The target was sulfurtransferase complex subunit TusC.

Target sequence: MKNFLFVLRHPPHEGMGIRESLDMVMTVAAFDQSVRVLFLDDGVFLLKLGQCTQNPNLKPTSPLFAALEIYDVEGLWVEQESLAERGLSLADLILPVQTIRREEMAFFLATADIVVAC

Starting antibody Fv, with heavy (HC) and light (LC) chains each numbered sequentially: VH: EVQLVQSGAEVKKPGESLKISCKGSGYKRTNSPIGWVRQMPGKGLEWMGDIYPNQDLPTYSEKFKVQVTISADKSISTAYLQWSSLKASDTAMYYCARTTIRLRLGRYIYFSYWGQGTLVTVSS VL: DIVMTQTPLSLSVTPGQPASISCRSSQSLSSPYTDTNVHWYLQKPGQSPQLLIYKVSNRASGVPDRFSGSGSGTDFTLKISRVEAEDVGVYYCSQSDLLTKTFGQGTKVEIK

In silico complex, binder last:
């Protein structure tokens, strides 16, 4: 069993939307792998665009969030500076996330066995 | 049930080496760290460092980074705290703790589970 | 490193009365870009520490609702609405991130 870290750097119009991206992640997790997801740079817009930020269906109790827990996805992570540089705050995001500082990034990446850029 | 079981109390002399252990059980495939915390007699808690056991990847408090070595053996779910040369000032209770709540996508940076402690006494 | 300073360092409380413990950080821990990683632990006499409150105000599993946490910026507070005999021990605030962690000095709570 390997720990996968998926790094999502691109906004929805340049790639898959948030649902499709998380479906891919859960497919890897279903193959008995440990998985984390990091939203970095323009990838943070995946957590805002495509859905209303005031929609209660996107709260931690949403079906998507529940599925992530069932598949043992270890967390959704965001770089704090990526948010700040784009004028976003945690309140703008549609899913609960864990955050790291840019100075922690090298160490964070080192805790993964496999890093997958998307 | 998550358990952290530490090795037994130690009585040592200054200059001796020591390696104490923390064995975890009751949890699956987590990439969360195990931390070590010192408590000197009658004093408060001091974070010494963490270890990511799967990668044998430690972090250290600046105070402790040259005083101890933190390591892990993933195959037996065990973390270690080691001194090459003990001093009388190393006399303390040493706790290990796990820094994760996996469920609900929580943060990995607070100590949810604690070992029973290992008392280390260093005296001439 | 961030320093966490607790006040008071000792507190003697009549059973059933409220108690309040303050924790001050050396720099602001509040941000619109992250949750505030301030936590509270209790070490009962002769026992290992146990988690009480995580991320300022969230009670850990099994922690009675008489315990509450609050605060922002540099100032954080743990409150016990009615102190019981089982609440005696030393309370520690803590801050953490991925690389480092810091504890306050501890506040000893005793029953009068």
């Amino acid at each position: 069993m390997k720990n996968f870290l998926f790094v999502l750097r691109h906004p929805p119009h340049e790639g898959m939307g948030i649902r499709e991206s998380l479906d891919m992640v859960m497919t890897v997790a279903a193959f008995d792998q440990s998985v984390r997801v990091l939203f970095l740079d323009d990838g943070v817009f995946l957590l805002k665009l495509g859905q209303c930020t005031q929609n209660p269906n996107l709260k931690p109790t949403s079906p998507l969030f529940a599925a992530l827990e069932i598949y043992d996805v270890e967390g959704l992570w965001v770089e704090q500076e990526s948010l700040a540089e784009r004028g976003l705050s945690l309140a703008d995001l549609i899913l609960p996330v864990q955050t790291i500082r840019r100075e922690e990034m090298a160490f964070f990446l080192a805790t993964a066995d496999i890093v997958v850029a998307c | 049930e998550v358990q952290l079981v530490q090795s037994g109390a130690e009585v040592k002399k200054p200059g001796e080496s020591l390696k104490i252990s923390c064995k975890g059980s009751g949890y699956k495939r987590t990439n969360s760290p195990i931390g070590w915390v010192r408590q000197m007699p009658g004093k408060g808690l001091e974070w010494m460092g963490d270890i990511y056991p799967n990668q044998d990847l430690p972090t250290y408090s600046e105070k402790f980074k040259v005083q101890v070595t933190i390591s892990a053996d993933k195959s037996i779910s065990t973390a270690y705290l080691q001194w090459s040369s003990l001093k009388a000032s190393d006399t303390a209770m040493y706790y290990c703790a796990r820094t994760t709540i996996r469920l609900r996508l929580g943060r990995y940076i607070y100590f949810s589970y604690w070992g029973q402690g290992t008392l280390v006494t260093v005296s001439s | 490193d961030i320093v966490m300073t607790q006040t008071p360092l000792s507190l003697s409380v009549t059973p059933g009365q409220p108690a309040s413990i303050s924790c001050r950080s050396s720099q602001s821990l509040s941000s619109p870009y992250t949750d505030t990683n301030v936590h509270w632990y209790l070490q009962k006499p002769g026992q290992s520490p146990q988690l009480l409150i995580y991320k300022v105000s969230n009670r850990a599993s099994g922690v009675p609702d008489r315990f509450s946490g609050s605060g922002s910026g540099t100032d954080f507070t743990l409150k016990i609405s009615r102190v019981e005999a089982e609440d005696v021990g030393v309370y520690y605030c803590s801050q953490s991130d991925l690389l480092t962690k810091t504890f306050g000095q501890g506040t000893k709570v005793e029953i009068k």

All structures and outcomes here were computed predictions, with nothing measured in the lab.

## Variant 1: LC Y33H, LC D35M

When the binder took on LC Y33H and LC D35M, its predicted engagement was severely impaired. LC Tyr33 had rested against target Gln80, Leu83, Ala84 and Leu88, while LC Asp35 only grazed target Leu90. A smaller, more polar histidine may have suited that largely nonpolar patch poorly, but no reliable complex emerged to show it.

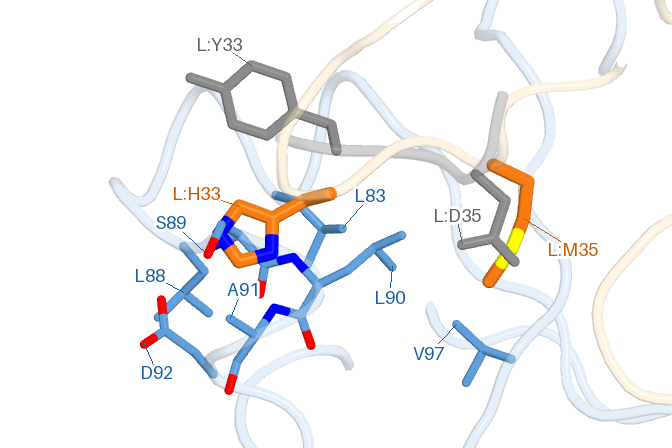
LC Y33H and LC D35M overlaid on the earlier pose, with old side chains gray, new ones orange, and target residues, including Leu83, Leu88 and Leu90, blue. Here and below, any dashes link polar atoms that lie close in one sampled model; a bond that most other predictions lack is treated as absent in the text.

## Variant 2: HC R102G, HC Y108N, LC T34V

The variant with HC R102G, HC Y108N and LC T34V was predicted to bind far more weakly than the working design. HC Arg102 had formed a salt bridge with target Asp72, HC Tyr108 had engaged target Trp77 and the Glu74 backbone, and LC Thr34 had hydrogen-bonded to target Thr99. A charge, a ring and a hydroxyl went together, and the uncertain model could not apportion blame.

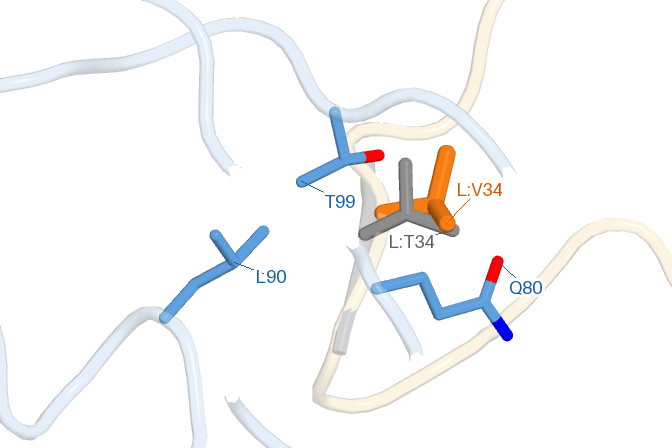
LC T34V beside target Gln80, Leu90 and Thr99.

## Variant 3: HC T59F, LC L98I

As for HC T59F with LC L98I, modelled binding suffered badly. HC Thr59 had touched target Phe107, and LC Leu98 had lain against target Ile100, Glu104 and Phe108. Added bulk or altered branching might have disturbed this fit, though the variant could not be placed reliably.

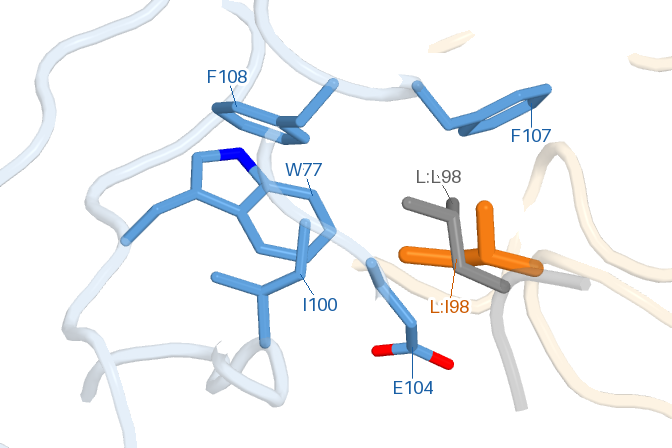
LC L98I near target Ile100, Glu104, Phe107 and Phe108.

## Variant 4: HC R29N, HC N31D, LC D97K

Predicted binding under HC R29N, HC N31D and LC D97K was greatly impaired. HC Arg29 had paired with target Asp32, LC Asp97 with target Arg101, and HC Asn31 had hydrogen-bonded to the target's Thr111 backbone. Losing the salt bridges was a plausible cause, but there was no trustworthy pose to inspect.

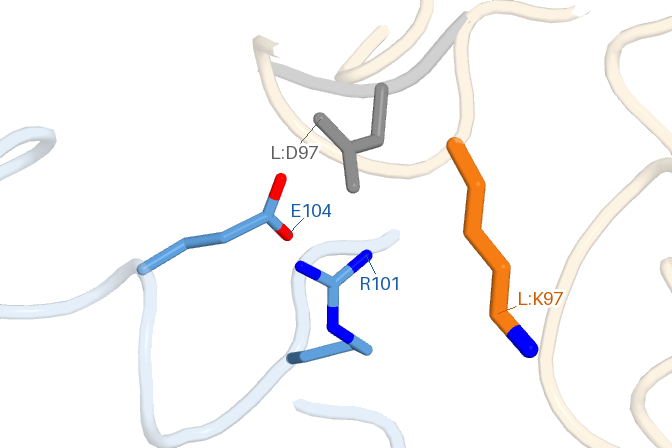
LC D97K overlaid on the earlier pose, with target Arg101 and Glu104.

## Variant 5: HC R102E, LC T34M

With HC R102E and LC T34M in place, computed binding was far weaker than for the working design. Glutamate put a negative charge where HC Arg102 had met target Asp72, and methionine lacked the hydroxyl LC Thr34 had offered target Thr99. Either could have hurt, and the geometry remained unresolved.

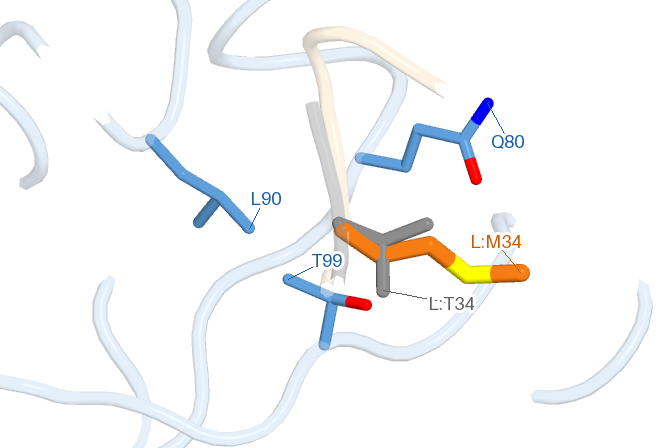
LC T34M beside target Gln80, Leu90 and Thr99.

## Variant 6: HC T30Y, LC Y33L, LC D97W

When the binder acquired HC T30Y, LC Y33L and LC D97W, its expected engagement fell sharply. HC Thr30 had only brushed target Glu74, but the LC changes removed the ring lying on target Leu83 and Ala84 and the acid paired with target Arg101. No dependable structure separated these effects, and the start remained the working design.

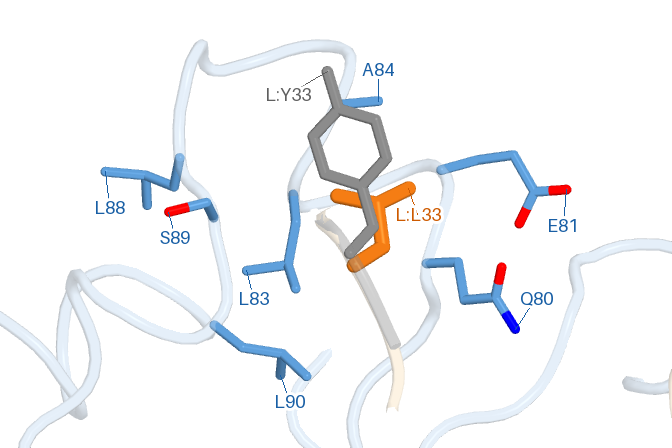
LC Y33L overlaid on the earlier pose, with target Gln80, Leu83, Ala84 and Leu88.

## Variant 7: HC I101F, LC D35E

The variant with HC I101F and LC D35E was predicted to bind far more strongly, and became the working design. HC Ile101 had made no lasting contact, whereas phenylalanine reached target Glu74 and Gly75. LC Glu35, like the aspartate, merely skimmed target Leu90.

Elsewhere, HC Leu103 gained contact with target Glu69, and HC Leu105 left target Gly75. Target Gln98 traded its hold on HC Gly106 and HC Arg107 for packing with HC Tyr108 and a hydrogen bond with LC Lys55. This suggested that the larger ring reseated the third HC loop, although the changes were not tested separately.

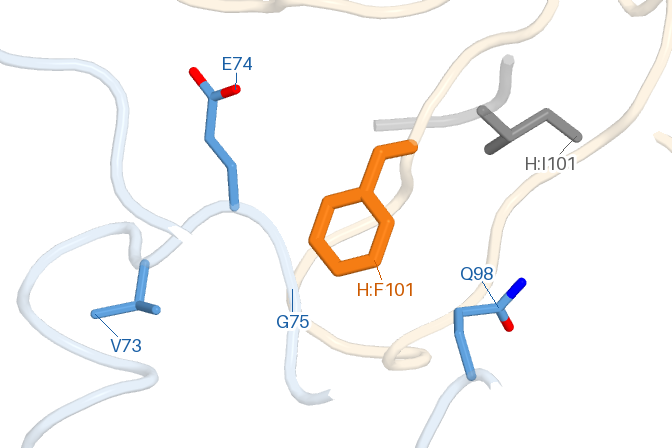
HC I101F with target Val73, Glu74, Gly75 and Gln98.

## Variant 8: HC L105A, HC R107Q, LC L98I

For HC L105A, HC R107Q and LC L98I, modelled binding was essentially unaffected, and none was kept. HC Leu105 and HC Arg107 by now only grazed the target, so there was probably little to lose. LC Ile98 added contact with target Trp77 and Phe107 but lacked leucine's backbone hydrogen bond to target Glu104. Its tolerance here cast suspicion on HC T59F in variant 3, albeit on a different background.

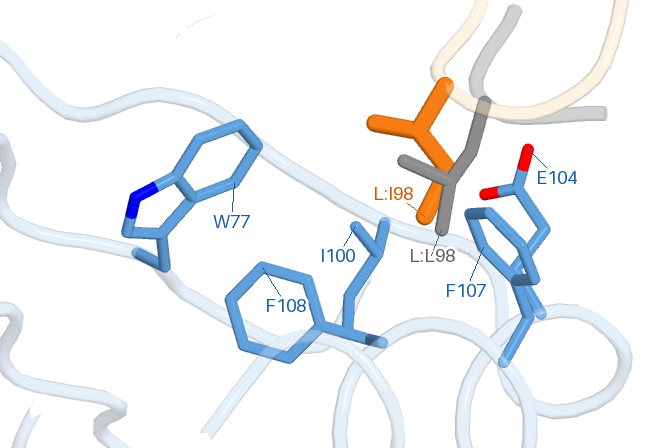
LC L98I among target Trp77, Glu104, Phe107 and Phe108.

## Variant 9: HC L105A, HC F111K, LC L98I

Predicted binding under HC L105A, HC F111K and LC L98I was improved, and all three were carried forward. Where leucine had brushed target Pro96, the HC Ala105 backbone hydrogen-bonded to target Glu69. LC Ile98 sat against target Glu104, Phe107 and Phe108. HC Phe101 shifted from target Gly75 to Trp77, HC Tyr108 did the reverse, and HC Arg102 regained its salt bridge to target Asp72.

Neither residue at HC position 111 touched the target steadily. Since the other two changes also appeared in variant 8, the difference lay in adding HC Lys111, retaining HC Arg107, or both, perhaps acting through loop shape.

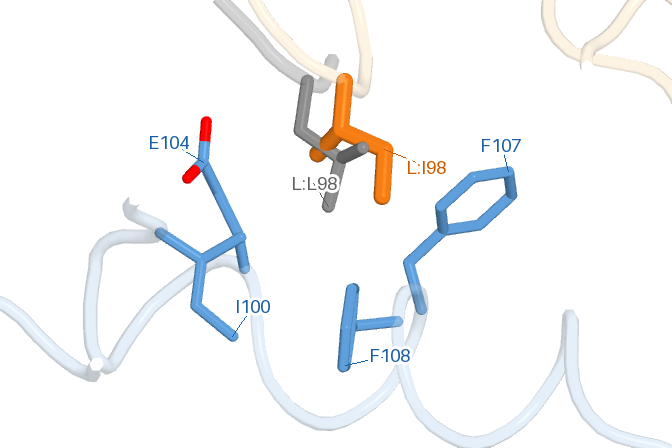
LC L98I with target Ile100, Glu104, Phe107 and Phe108.

## Variant 10: HC Q55H, HC R104K, LC T34H

With HC Q55H, HC R104K and LC T34H in place, computed binding was weaker than for the working design. HC His55 kept glutamine's hydrogen bond to target Asp113 but lost that to the Thr111 backbone. LC His34 lost the bond to target Thr99, and neighbouring LC Tyr33 slipped off target Gln80. HC position 104 stayed marginal, so the rigid histidines, apparently poor substitutes for the original hydrogen-bonding groups, were the likelier cause.

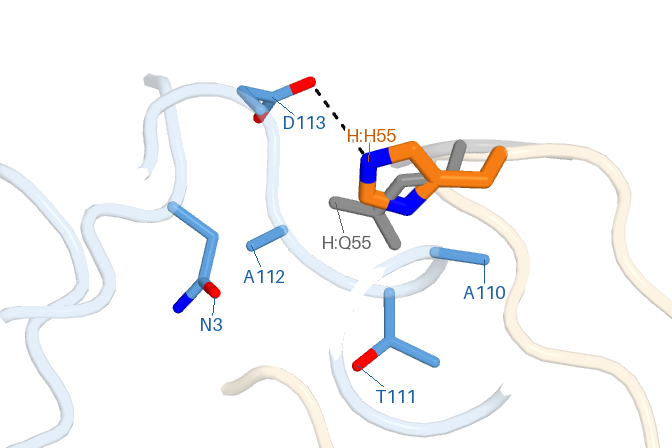
HC Q55H near target Thr111, Ala112 and Asp113.

## Variant 11: HC R102S, HC Y108F

When the binder took on HC R102S and HC Y108F, its predicted engagement was impaired. Serine gave up the salt bridge to target Asp72. Phenylalanine still covered target Pro96, Val97 and Gln98 but, lacking tyrosine's hydroxyl, lost the hydrogen bonds to the target backbone at Leu76 and Pro96. HC Phe101 also left target Trp77, and LC Lys55 released target Gln98, suggesting a wider loosening.

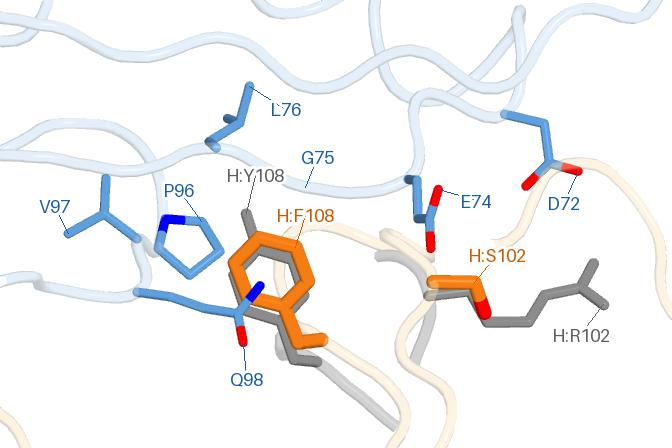
HC Y108F and HC R102S with target Asp72, Leu76, Pro96 and Gln98.

## Variant 12: HC F101I, HC R102G

The variant with HC F101I and HC R102G was expected to bind far more weakly than the working design. Isoleucine could not reproduce the ring's packing against target Trp77 and Gln98, and glycine abandoned target Asp72. This agreed with variant 7, though the lost charge and glycine's flexibility may also have contributed.

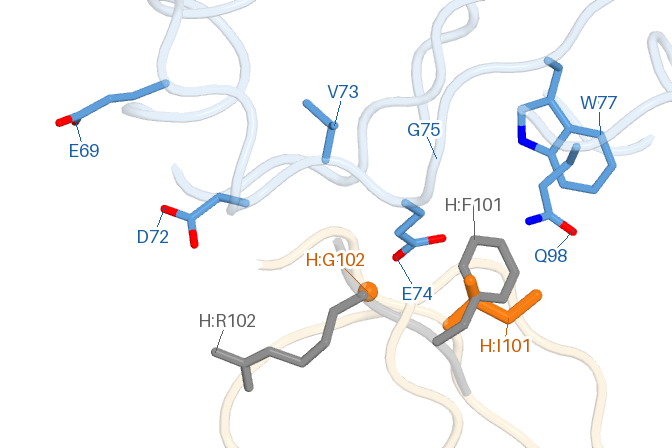
HC F101I and HC R102G with target Asp72, Trp77 and Gln98.

## Variant 13: HC T30Q, HC Q55N

As for HC T30Q with HC Q55N, modelled binding was about the same, and the working design stood. HC Gln30 lost threonine's hydrogen bond to target Glu74. HC Asn55 lost the bond to the target's Thr111 backbone but held Asp113, while LC Asp97 gained contact with target Glu104. The lost bonds thus seemed dispensable, hinting that LC T34H mattered more in variant 10.

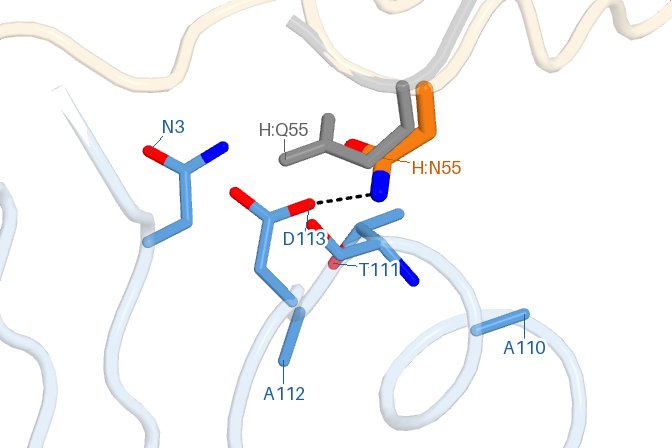
HC Q55N near target Thr111, Ala112 and Asp113.

## Variant 14: HC L103F, LC T34V, LC L99F

Predicted binding under HC L103F, LC T34V and LC L99F was impaired. HC Phe103 exchanged leucine's contact with target Glu69 for target Leu68, Val73, Leu76 and Pro96, and LC Phe99 reached target Glu104 as well as Phe107. However, LC Val34 lost target Thr99, and HC Ala105 lost its bond to target Glu69. The extra packing apparently did not repay those losses.

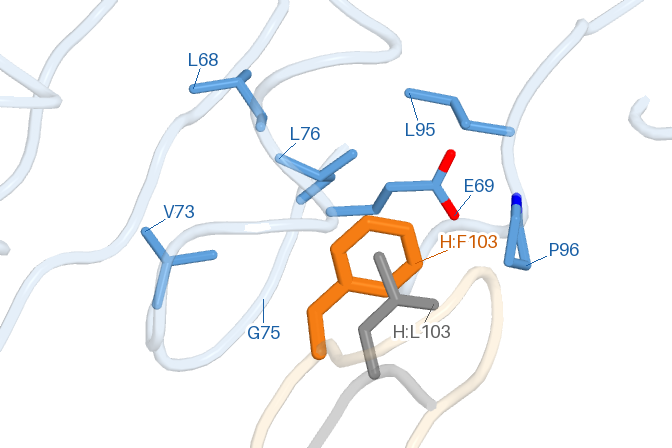
HC L103F among target Leu68, Val73, Leu76 and Pro96.

## The final design

Variant 9 was the best overall, with predicted binding far stronger than at the start. It carried HC I101F, HC L105A, HC F111K, LC D35E and LC L98I.

Final sequence: VH: EVQLVQSGAEVKKPGESLKISCKGSGYKRTNSPIGWVRQMPGKGLEWMGDIYPNQDLPTYSEKFKVQVTISADKSISTAYLQWSSLKASDTAMYYCARTTFRLRAGRYIYKSYWGQGTLVTVSS VL: DIVMTQTPLSLSVTPGQPASISCRSSQSLSSPYTETNVHWYLQKPGQSPQLLIYKVSNRASGVPDRFSGSGSGTDFTLKISRVEAEDVGVYYCSQSDILTKTFGQGTKVEIK

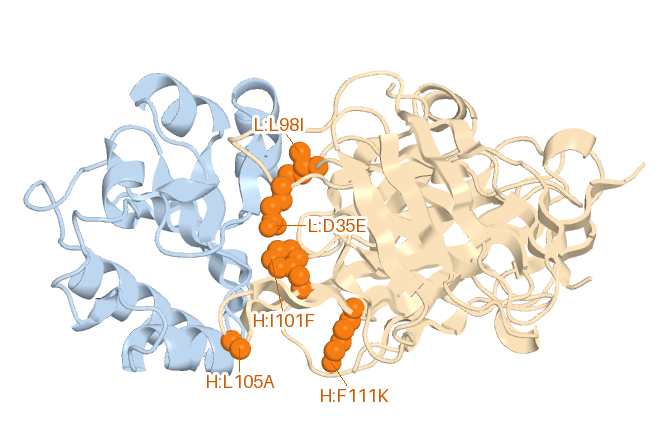
The final complex, with the target pale blue, the binder pale orange, and side chains differing from the start as orange spheres.

## What TusC wanted from a binder

Changes always came in groups, so individual preferences were inferred. The predictions favored an aromatic ring at HC 101 against target Trp77 and Gln98, arginine at HC 102 opposite target Asp72, and tyrosine at HC 108 with its hydroxyl on the target backbone. They also favored tyrosine at LC 33 on the target patch around Leu83, and a small hydroxyl-bearing residue at LC 34 beside target Thr99.

HC Tyr52, HC Leu57, HC Thr59, LC Ile98 and LC Leu99 gave target Phe107 a largely nonpolar cover, and HC Arg29 paired with target Asp32. There was some latitude at HC 30, 55, 105 and 107. The predictions argued against removing the charge at HC 102, replacing LC Tyr33, LC Thr34 or HC Tyr108, or assuming that more hydrophobic contact would make up for lost polar pairings.